# Reshaping a nanobody against a bacterial helix-turn-helix regulator

The starting design was a 122-residue nanobody (VHH) with no well-defined way of sitting on its target, a bacterial helix-turn-helix transcriptional regulator. All structures and binding effects described here came from prediction, and none was measured.

Target sequence: MRYEIGPRLRHFRRLRGMSQKELAARIGVSSGRVSNWEQGINRPDADVLAALCRALCVSADELLDVRLNRDDLSEEERQLIARYRSRPSMQPAVRILLGMGRPEDGADAPAGRVRAADGADGP

Starting binder: QVQLVESGGGSVQAGGSLRLSCAASGSISDIYYMGWYRQAPGKQRELVAAITSDGRTIYADFVKGRFTISRDNAKNTVYLQMNSLKPEDTAVYYCKALAESEDNPDEDISYWGQGTQVTVSS

Predicted starting complex, target first:
């Protein structure tokens, strides 16, 4: 079965409470283009995919439904990481419990989408 | 067409609570999303909380467990219970609904209420 971006685009757009017209306005395209993408008539190009990810507040791997084995986390592991990120005061204690080194100053912090996800516990 | 009527706004002291209501009427069978947005003076309108027809809830980060959205399907009404209110929650709160178009089922229509003022004094 072939991946179709249209249904996933529609899913995330509806989850963010945007009409097709509103999403189109946010990313600077016509609403007809958004409708065509969702129906599978056309597909977004790479530049537009980046704008879609920002407007929908989703990562590209979520939008494209791409999972690589090396980055595949269980739901429990994902929740642990999210809670760790949301509680900076507890991070040193957690690192001690896990036998890890000292916390970094944030120079190597992942591109932080944690803030956007803390209050939006998705499906 | 869909009409949305908000109620429950008002003034409270910091730490207080308010419950907003949004009643939907008209051609409501195709509504799949209802939510609350707010707009403070000089700021852009932002999502506060939303609920889908299948019961999923969405909350903005700044809510941090203080607000709860719920839906009464029999009354076609969504509620926003706002607890532990802060002065920065002062804004006009708008109800929004998304529905599938009856004429073009591949297109969505958004509906907005007129807004209700929430004012939180320090």
């Amino acid at each position: 079965m072939r991946y179709e971006i249209g249904p996933r685009l529609r899913h995330f757009r509806r989850l963010r409470g945007m009409s097709q017209k509103e999403l189109a306005a946010r990313i600077g395209v016509s609403s007809g283009r958004v409708s065509n993408w969702e129906q599978g008539i056309n597909r977004p190009d790479a530049d537009v995919l980046a704008a879609l990810c920002r407007a929908l507040c989703v990562s590209a791997d979520e939008l494209l439904d791409v999972r690589l084995n090396r980055d595949d986390l269980s739901e429990e592991e994902r929740q642990l990481i999210a809670r760790y990120r949301s509680r900076p005061s507890m991070q040193p204690a957690v690192r001690i419990l896990l036998g890890m080194g000292r916390p970094e100053d944030g120079a190597d912090a992942p591109a932080g989408r944690v803030r956007a996800a803390d209050g939006a516990d998705g499906p | 067409q869909v009409q949305l009527v908000e109620s429950g706004g008002g003034s409270v002291q910091a730490g207080g609570s308010l419950r907003l209501s949004c009643a939907a009427s008209g051609s409501i069978s195709d509504i799949y999303y209802m939510g609350w947005y707010r707009q403070a003076p000089g700021k852009q309108r932002e999502l506060v909380a939303a609920i889908t027809s299948d019961g999923r809830t969405i909350y903005a980060d700044f809510v941090k467990g203080r607000f709860t959205i719920s839906r009464d399907n029999a009354k076609n009404t969504v509620y926003l219970q706002m607890n532990s209110l802060k002065p920065e929650d002062t804004a006009v709160y708008y109800c929004k609904a998304l529905a599938e178009s009856e004429d073009n089922p591949d297109e969505d229509i958004s509906y907005w209420g007129q807004g209700t003022q929430v004012t939180v004094s320090s």

Residues are numbered sequentially along each chain, without an antibody numbering scheme. Every substitution was made in the binder, and each design was compared with the working design, the best found up to that point.

## Across the three CDR loops

The first design had tryptophan in place of Tyr33 in CDR1, with tyrosine in place of Leu98 and asparagine in place of Ser110 in CDR3. None of the original residues had an identifiable partner. The predicted effect on binding was unfavorable. The larger rings brought no settled pose, and the starting sequence remained the working design.

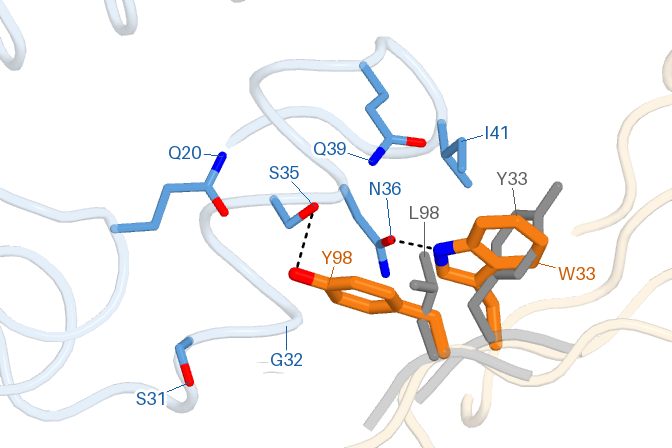
Tryptophan 33 and tyrosine 98 near target Gln20, Asn36 and Gln39, with the old binder overlaid on the new pose (old side chains gray, new ones orange, target residues blue). Each close-up shows one of several predicted models, with close polar atoms joined by dashes; the text goes by what most predictions agree on, which may be fewer bonds.

The next design put glutamate in place of Tyr33 and glutamine in place of CDR3's Asp106, both without known contacts. The pair was predicted to reduce affinity. It moved a negative charge between loops, but the placement stayed too uncertain to explain the loss.

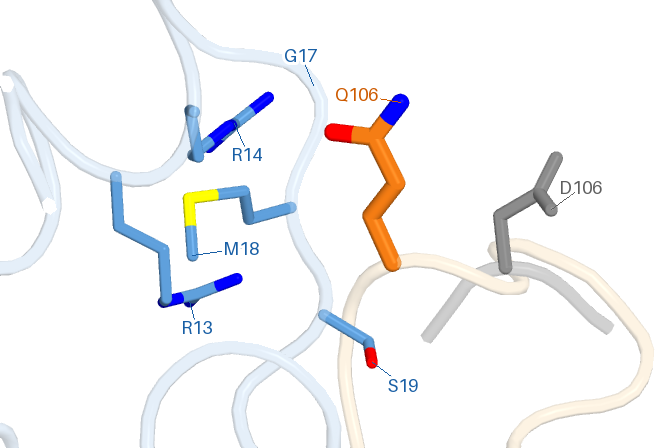
Glutamine in place of Asp106, overlaid on the new pose, with target Arg13, Arg14 and Ser19.

Phenylalanine in place of Tyr33 was then paired with asparagine in place of Ser110, again at positions with no established partners. By prediction, this binder plausibly bound worse. Phenylalanine keeps the ring without its hydroxyl, but no dependable contacts showed which substitution mattered.

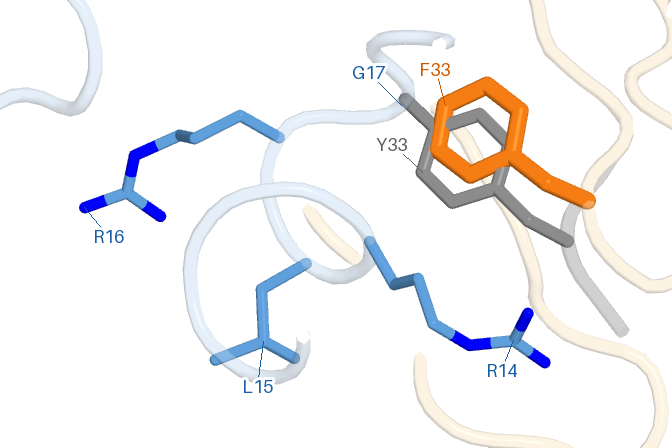
Phenylalanine in place of Tyr33, with target Arg14 through Gly17.

Threonine in place of Asp106 and arginine in place of Glu107 removed neighboring CDR3 acids that had no defined contacts. The computed effect was roughly nil, and neither was kept. A pose did emerge: Thr106 made backbone hydrogen bonds to the target's Arg10 and Gln20 and lay against its Gln39, while Arg107 only grazed Gln20.

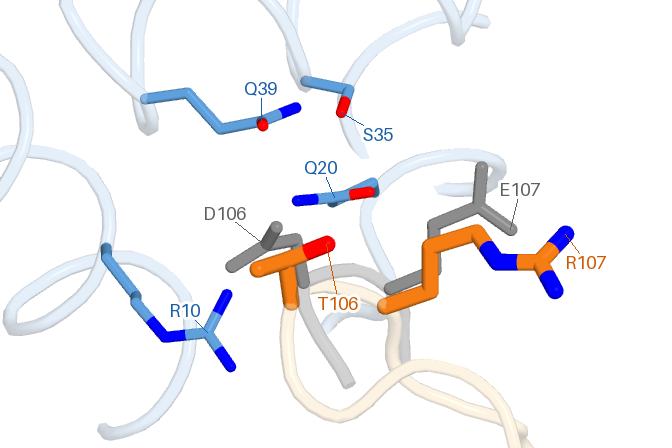
Threonine 106 and arginine 107, with target Arg10, Gln20 and Gln39.

Another design combined arginine in place of Tyr33, tyrosine in place of CDR2's Ile58 and tyrosine in place of Ser110, none previously anchored. In the modelled complex, this was an affinity-reducing change. The binder still had no reliable position, so the cause stayed unclear.

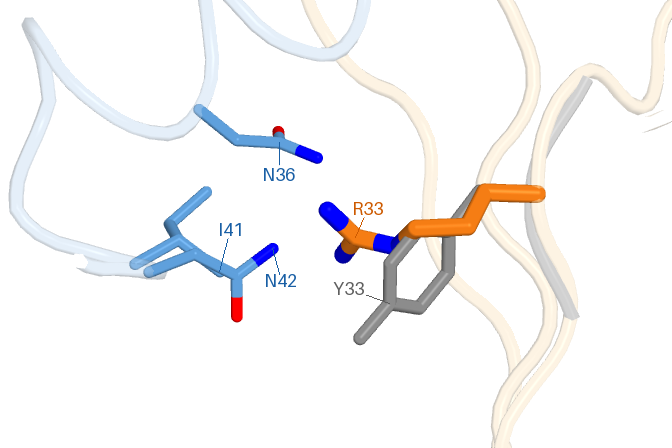
Arginine in place of Tyr33, overlaid on the new pose, with target Asn36, Ile41 and Asn42.

Tyrosine in place of Asp108, a CDR3 residue with no assigned partner, was tried alone. The binder was expected to bind worse. No pose settled, though the loss suggested that a small acid suited this position better than a bulky neutral ring.

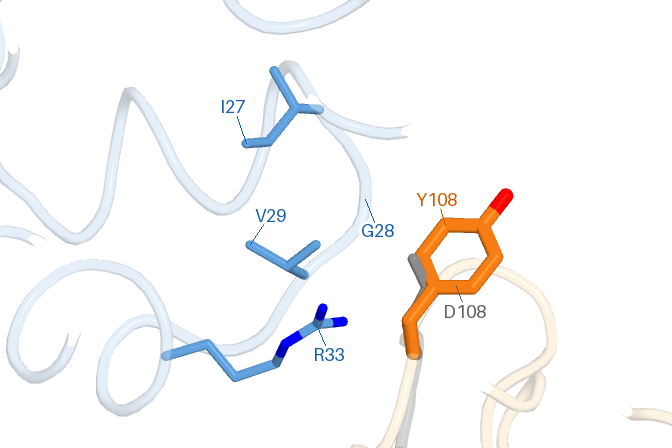
Tyrosine in place of Asp108, overlaid on the new pose, with target Ile27, Val29 and Arg33.

Tyrosine in place of CDR2's Arg56 came with histidine in place of Leu98 and alanine in place of Ser110. The old residues had no defined contacts. The prediction for binding was unfavorable. With the new residues equally unplaced, none could be singled out.

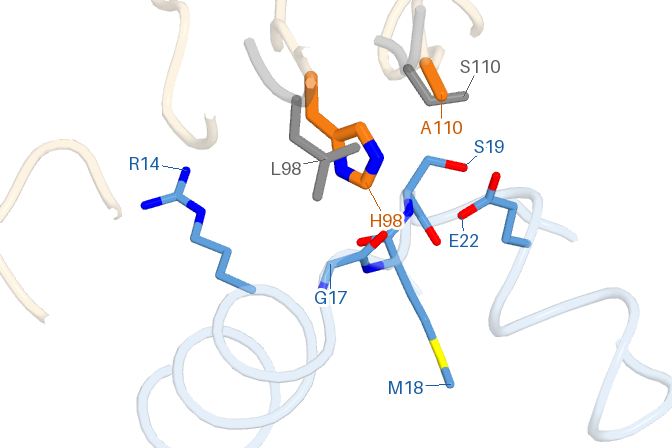
Histidine 98 and alanine 110, with target Arg14, Ser19 and Glu22.

## Along CDR3

Glutamine in place of Leu98, which had no known partner, exchanged a hydrophobic side chain for a polar one of similar size. This was computed to lower affinity. The pose remained unresolved, but the result hinted that leucine's nonpolar surface was useful.

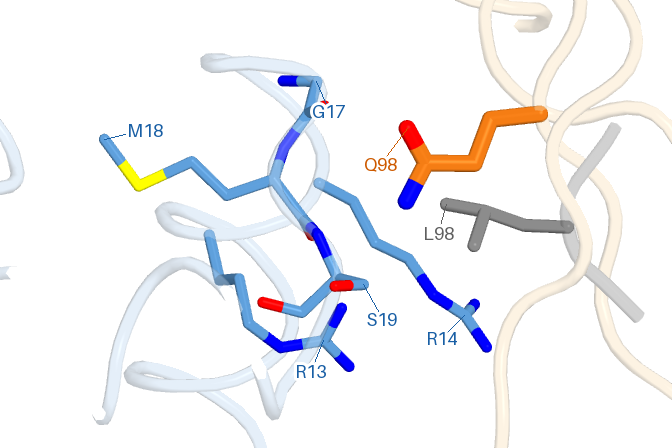
Glutamine in place of Leu98, with target Arg14, Gly17 and Met18.

Histidine in place of Asp106 brought a ring to another position without established contacts. The binder was predicted to bind far better, and this became the working design. His106 rested against the target's Gln39 and made a backbone hydrogen bond to its Gln20. The flat, polar ring may have suited the Gln39 amide, although threonine had reached the same residues in a design with no gain, so contacts alone did not explain the effect.

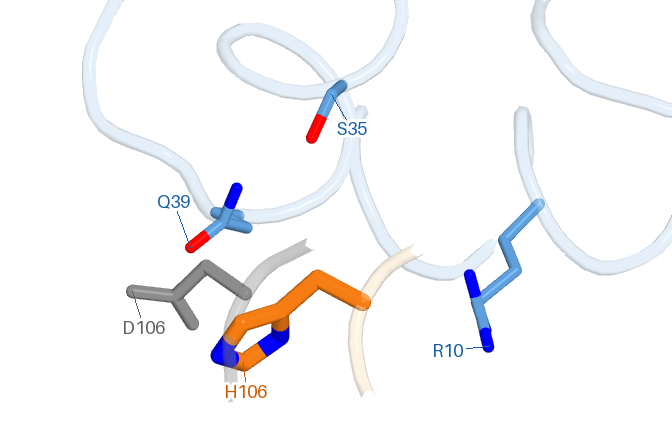
Histidine in place of Asp106, with target Arg10, Ser35 and Gln39.

Asparagine in place of Asp108 came next. In the working design, the aspartate formed salt bridges with the target's helical Arg10, Arg13 and Arg14, plus a backbone hydrogen bond to Gln20. The predicted effect was strongly unfavorable. The binder lost its defined pose. Asparagine keeps the shape but lacks the charge, so attraction to the arginines probably mattered in this background.

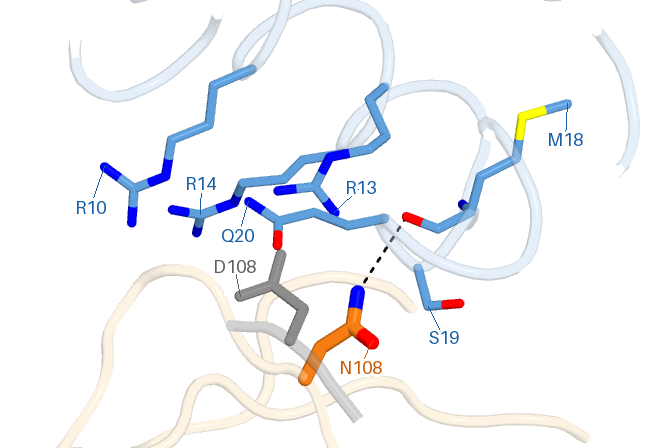
Asparagine in place of Asp108, with target Arg10, Arg13, Arg14 and Gln20.

Asparagine in place of that salt-bridging Asp108 was then combined with valine in place of Ile109, which had no steady contact. The pair was predicted to enhance affinity and was carried forward. The pose shifted, with Asn108 hydrogen bonding to the target's Arg13 and keeping the backbone bond to Gln20. The binder's Tyr33 gained packing on target Leu15, Leu98 on Arg14, and His106 a backbone bond to Arg10, while Glu100 lost its packing and salt bridge with target Arg14.

Only valine separated this design from the previous one. It merely brushed the target's Ser19, so the smaller side chain probably acted indirectly, by letting the loop seat differently.

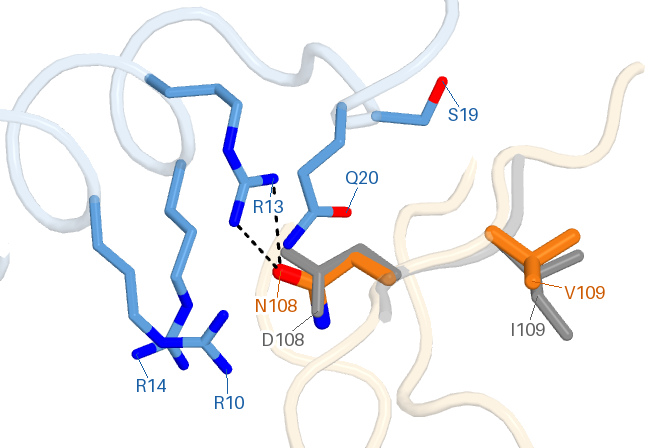
Asparagine 108 and valine 109, with target Arg13, Ser19 and Gln20.

## CDR1, CDR2 and their CDR3 neighbors

Phenylalanine in place of Tyr33 was tested alone, where the tyrosine lay across the target's Leu15, Arg16 and Gly17 at the end of a helix. The binder was expected to bind much worse. No reliable pose remained. The hydroxyl seemed to matter in this setting, though no hydrogen bond had been identified for it.

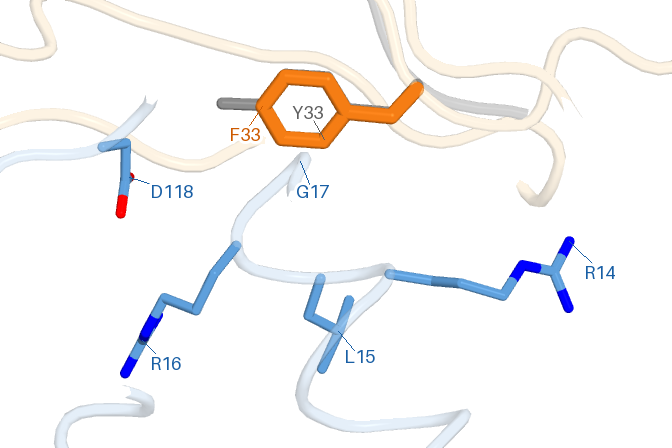
Phenylalanine in place of Tyr33, overlaid on the earlier pose, with target Leu15, Arg16 and Gly17.

The following design had tyrosine in place of Arg56, leucine in place of Ile58 and aspartate in place of Asn108. Arg56 had skimmed the target's His11 and Leu15, Ile58 had skimmed Leu15, and Asn108 had bonded to Arg13 and Gln20. The computed effect was favorable, and all three substitutions entered the working design.

Tyr56 packed against target Leu15, while Leu58 just reached Arg16. Asp108 recovered its salt bridges, leaned on Arg14 and kept the backbone bond to Gln20, and the binder's Glu100 paired with target Arg10. Better hydrophobic packing and restored charge pairing could both have helped, but their shares could not be separated.

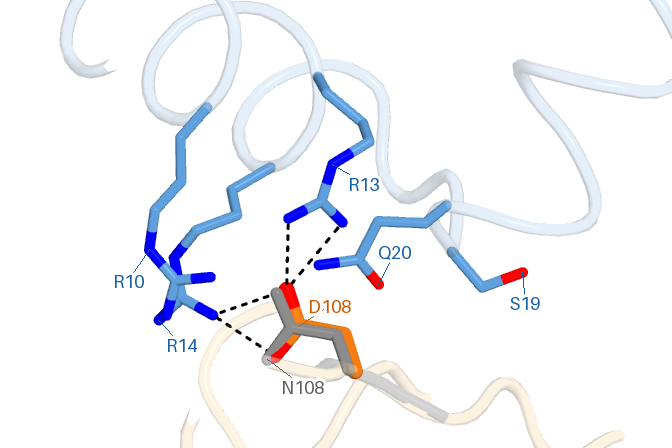
Aspartate in place of Asn108, with target Arg10, Arg13 and Arg14.

Phenylalanine in place of Tyr33 was tried in this new background, where tyrosine still covered the target's Leu15, Arg16 and Gly17. The model indicated a large reduction in affinity. Phe33 kept Arg16 and Gly17 but lost Leu15, and the binder's Glu100 gained a salt bridge to target Arg14. Slipping off Leu15 may have contributed to the loss.

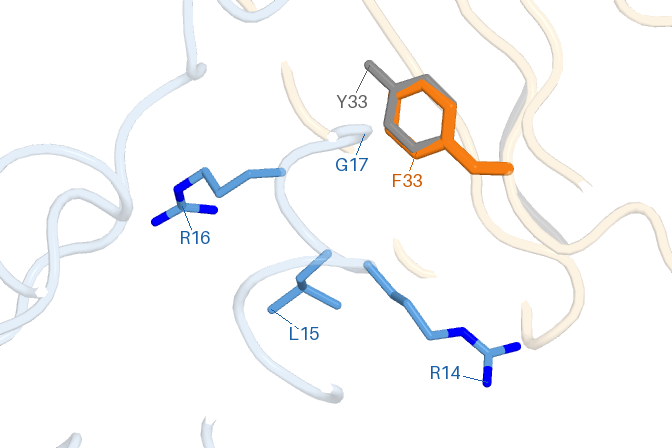
Phenylalanine in place of Tyr33, overlaid on the new pose, with target Arg14 through Gly17.

## The edges of the interface

One design put glutamate in place of Leu58, tyrosine in place of Asp108 and lysine in place of Ser110. Leu58 had grazed the target's Arg16, Asp108 had engaged its arginine cluster and Gln20, and Ser110 had hydrogen bonded to its Glu22. Predicted binding was far worse, and the pose became uncertain. Losing the aspartate was a plausible cause, although the other substitutions could have contributed.

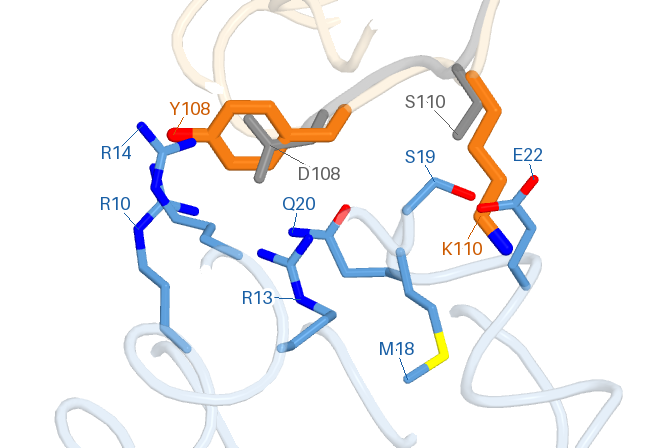
Tyrosine 108 and lysine 110, overlaid on the earlier pose, with target Arg10, Arg13, Arg14 and Glu22.

Tyrosine in place of Ser110 altered only the residue bonded to the target's Glu22. The modelled effect was highly unfavorable, with no dependable pose left. Both side chains carry a hydroxyl, but tyrosine holds it much farther out, on a ring that probably did not fit.

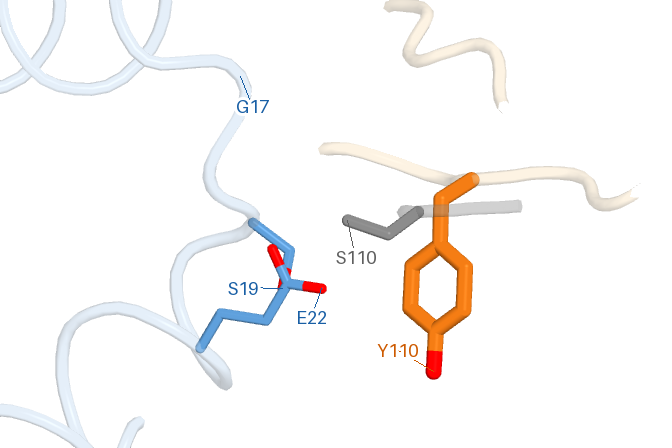
Tyrosine in place of Ser110, with target Gly17, Ser19 and Glu22.

Leucine in place of Tyr56, methionine in place of Leu58 and glutamine in place of Leu98 came together. Tyr56 had packed on the target's Leu15, Leu58 had brushed Arg16, and Leu98 had nestled against Arg14, Gly17, Met18 and Ser19. The combination was predicted to reduce affinity sharply, and the binder lost its settled placement. Disturbed packing was a likely reason, consistent with the earlier result for glutamine 98 alone.

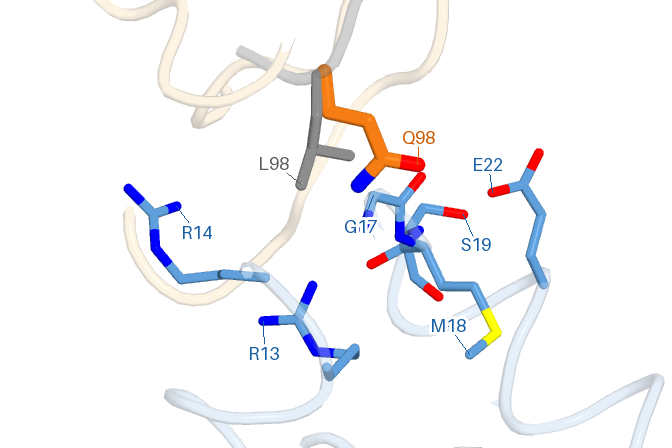
Glutamine in place of Leu98, overlaid on the earlier pose, with target Arg14, Gly17, Met18 and Ser19.

Asparagine in place of Tyr32, a CDR1 residue resting on the target's Arg14, accompanied phenylalanine in place of Tyr33, which covered Leu15 through Gly17. The binder was expected to bind about the same, and the working design stood. Both new residues kept those contacts. The binder's Thr52 also met target Leu15, and Glu100 switched its salt bridge from target Arg10 to Arg14. Asparagine thus offset the predicted cost of phenylalanine, perhaps by giving the ring room to stay on Leu15.

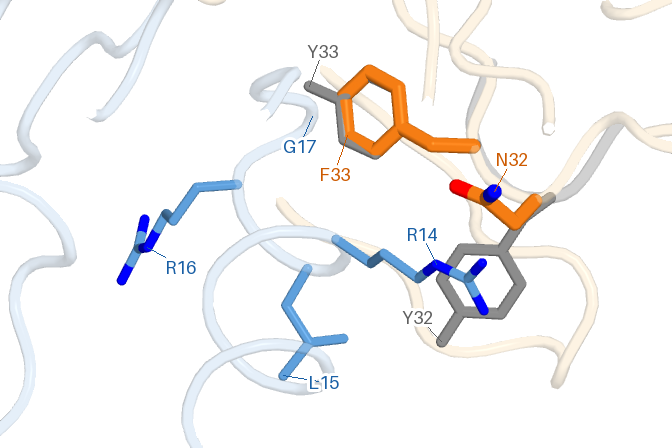
Asparagine 32 and phenylalanine 33, overlaid on the new pose, with target Arg14 through Gly17.

## What the target wants from a binder

The best design carried tyrosine in place of Arg56, leucine in place of Ile58, histidine in place of Asp106 and valine in place of Ile109. It was predicted to bind far better than the start, through an interface modelled with moderate confidence.

Final binder: QVQLVESGGGSVQAGGSLRLSCAASGSISDIYYMGWYRQAPGKQRELVAAITSDGYTLYADFVKGRFTISRDNAKNTVYLQMNSLKPEDTAVYYCKALAESEDNPHEDVSYWGQGTQVTVSS

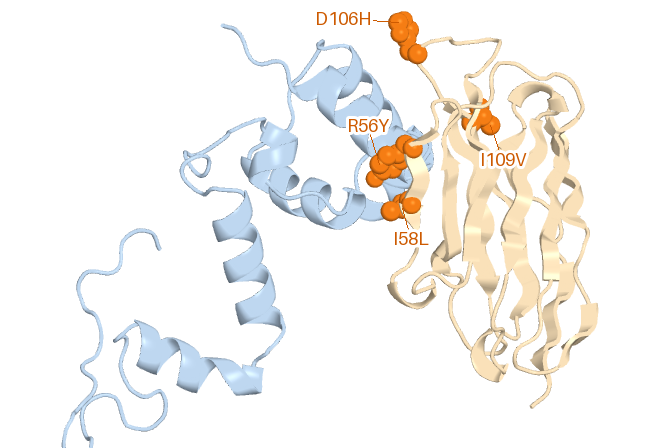
The final complex, with the target pale blue, the binder pale orange and the side chains that differ from the start as orange spheres.

The predictions favored acidic side chains facing the target's Arg10, Arg13 and Arg14, chiefly the binder's Asp108, with Glu100 alongside. Asparagine at 108 was tolerated only with valine at 109. They also favored histidine at binder position 106, against target Gln39.

The target's helix end and loop, from Arg14 to Ser19, suited aromatic and hydrophobic packing from the binder's Tyr33, Tyr56 and Leu98. Target Glu22 paired with the binder's small, polar Ser110 and its positive Lys96, which also bonded to the backbone of target Gly17 but was never varied.

The predictions argued against tyrosine at binder positions 108 or 110, glutamine at 98, and phenylalanine at 33 unless asparagine accompanied it at 32.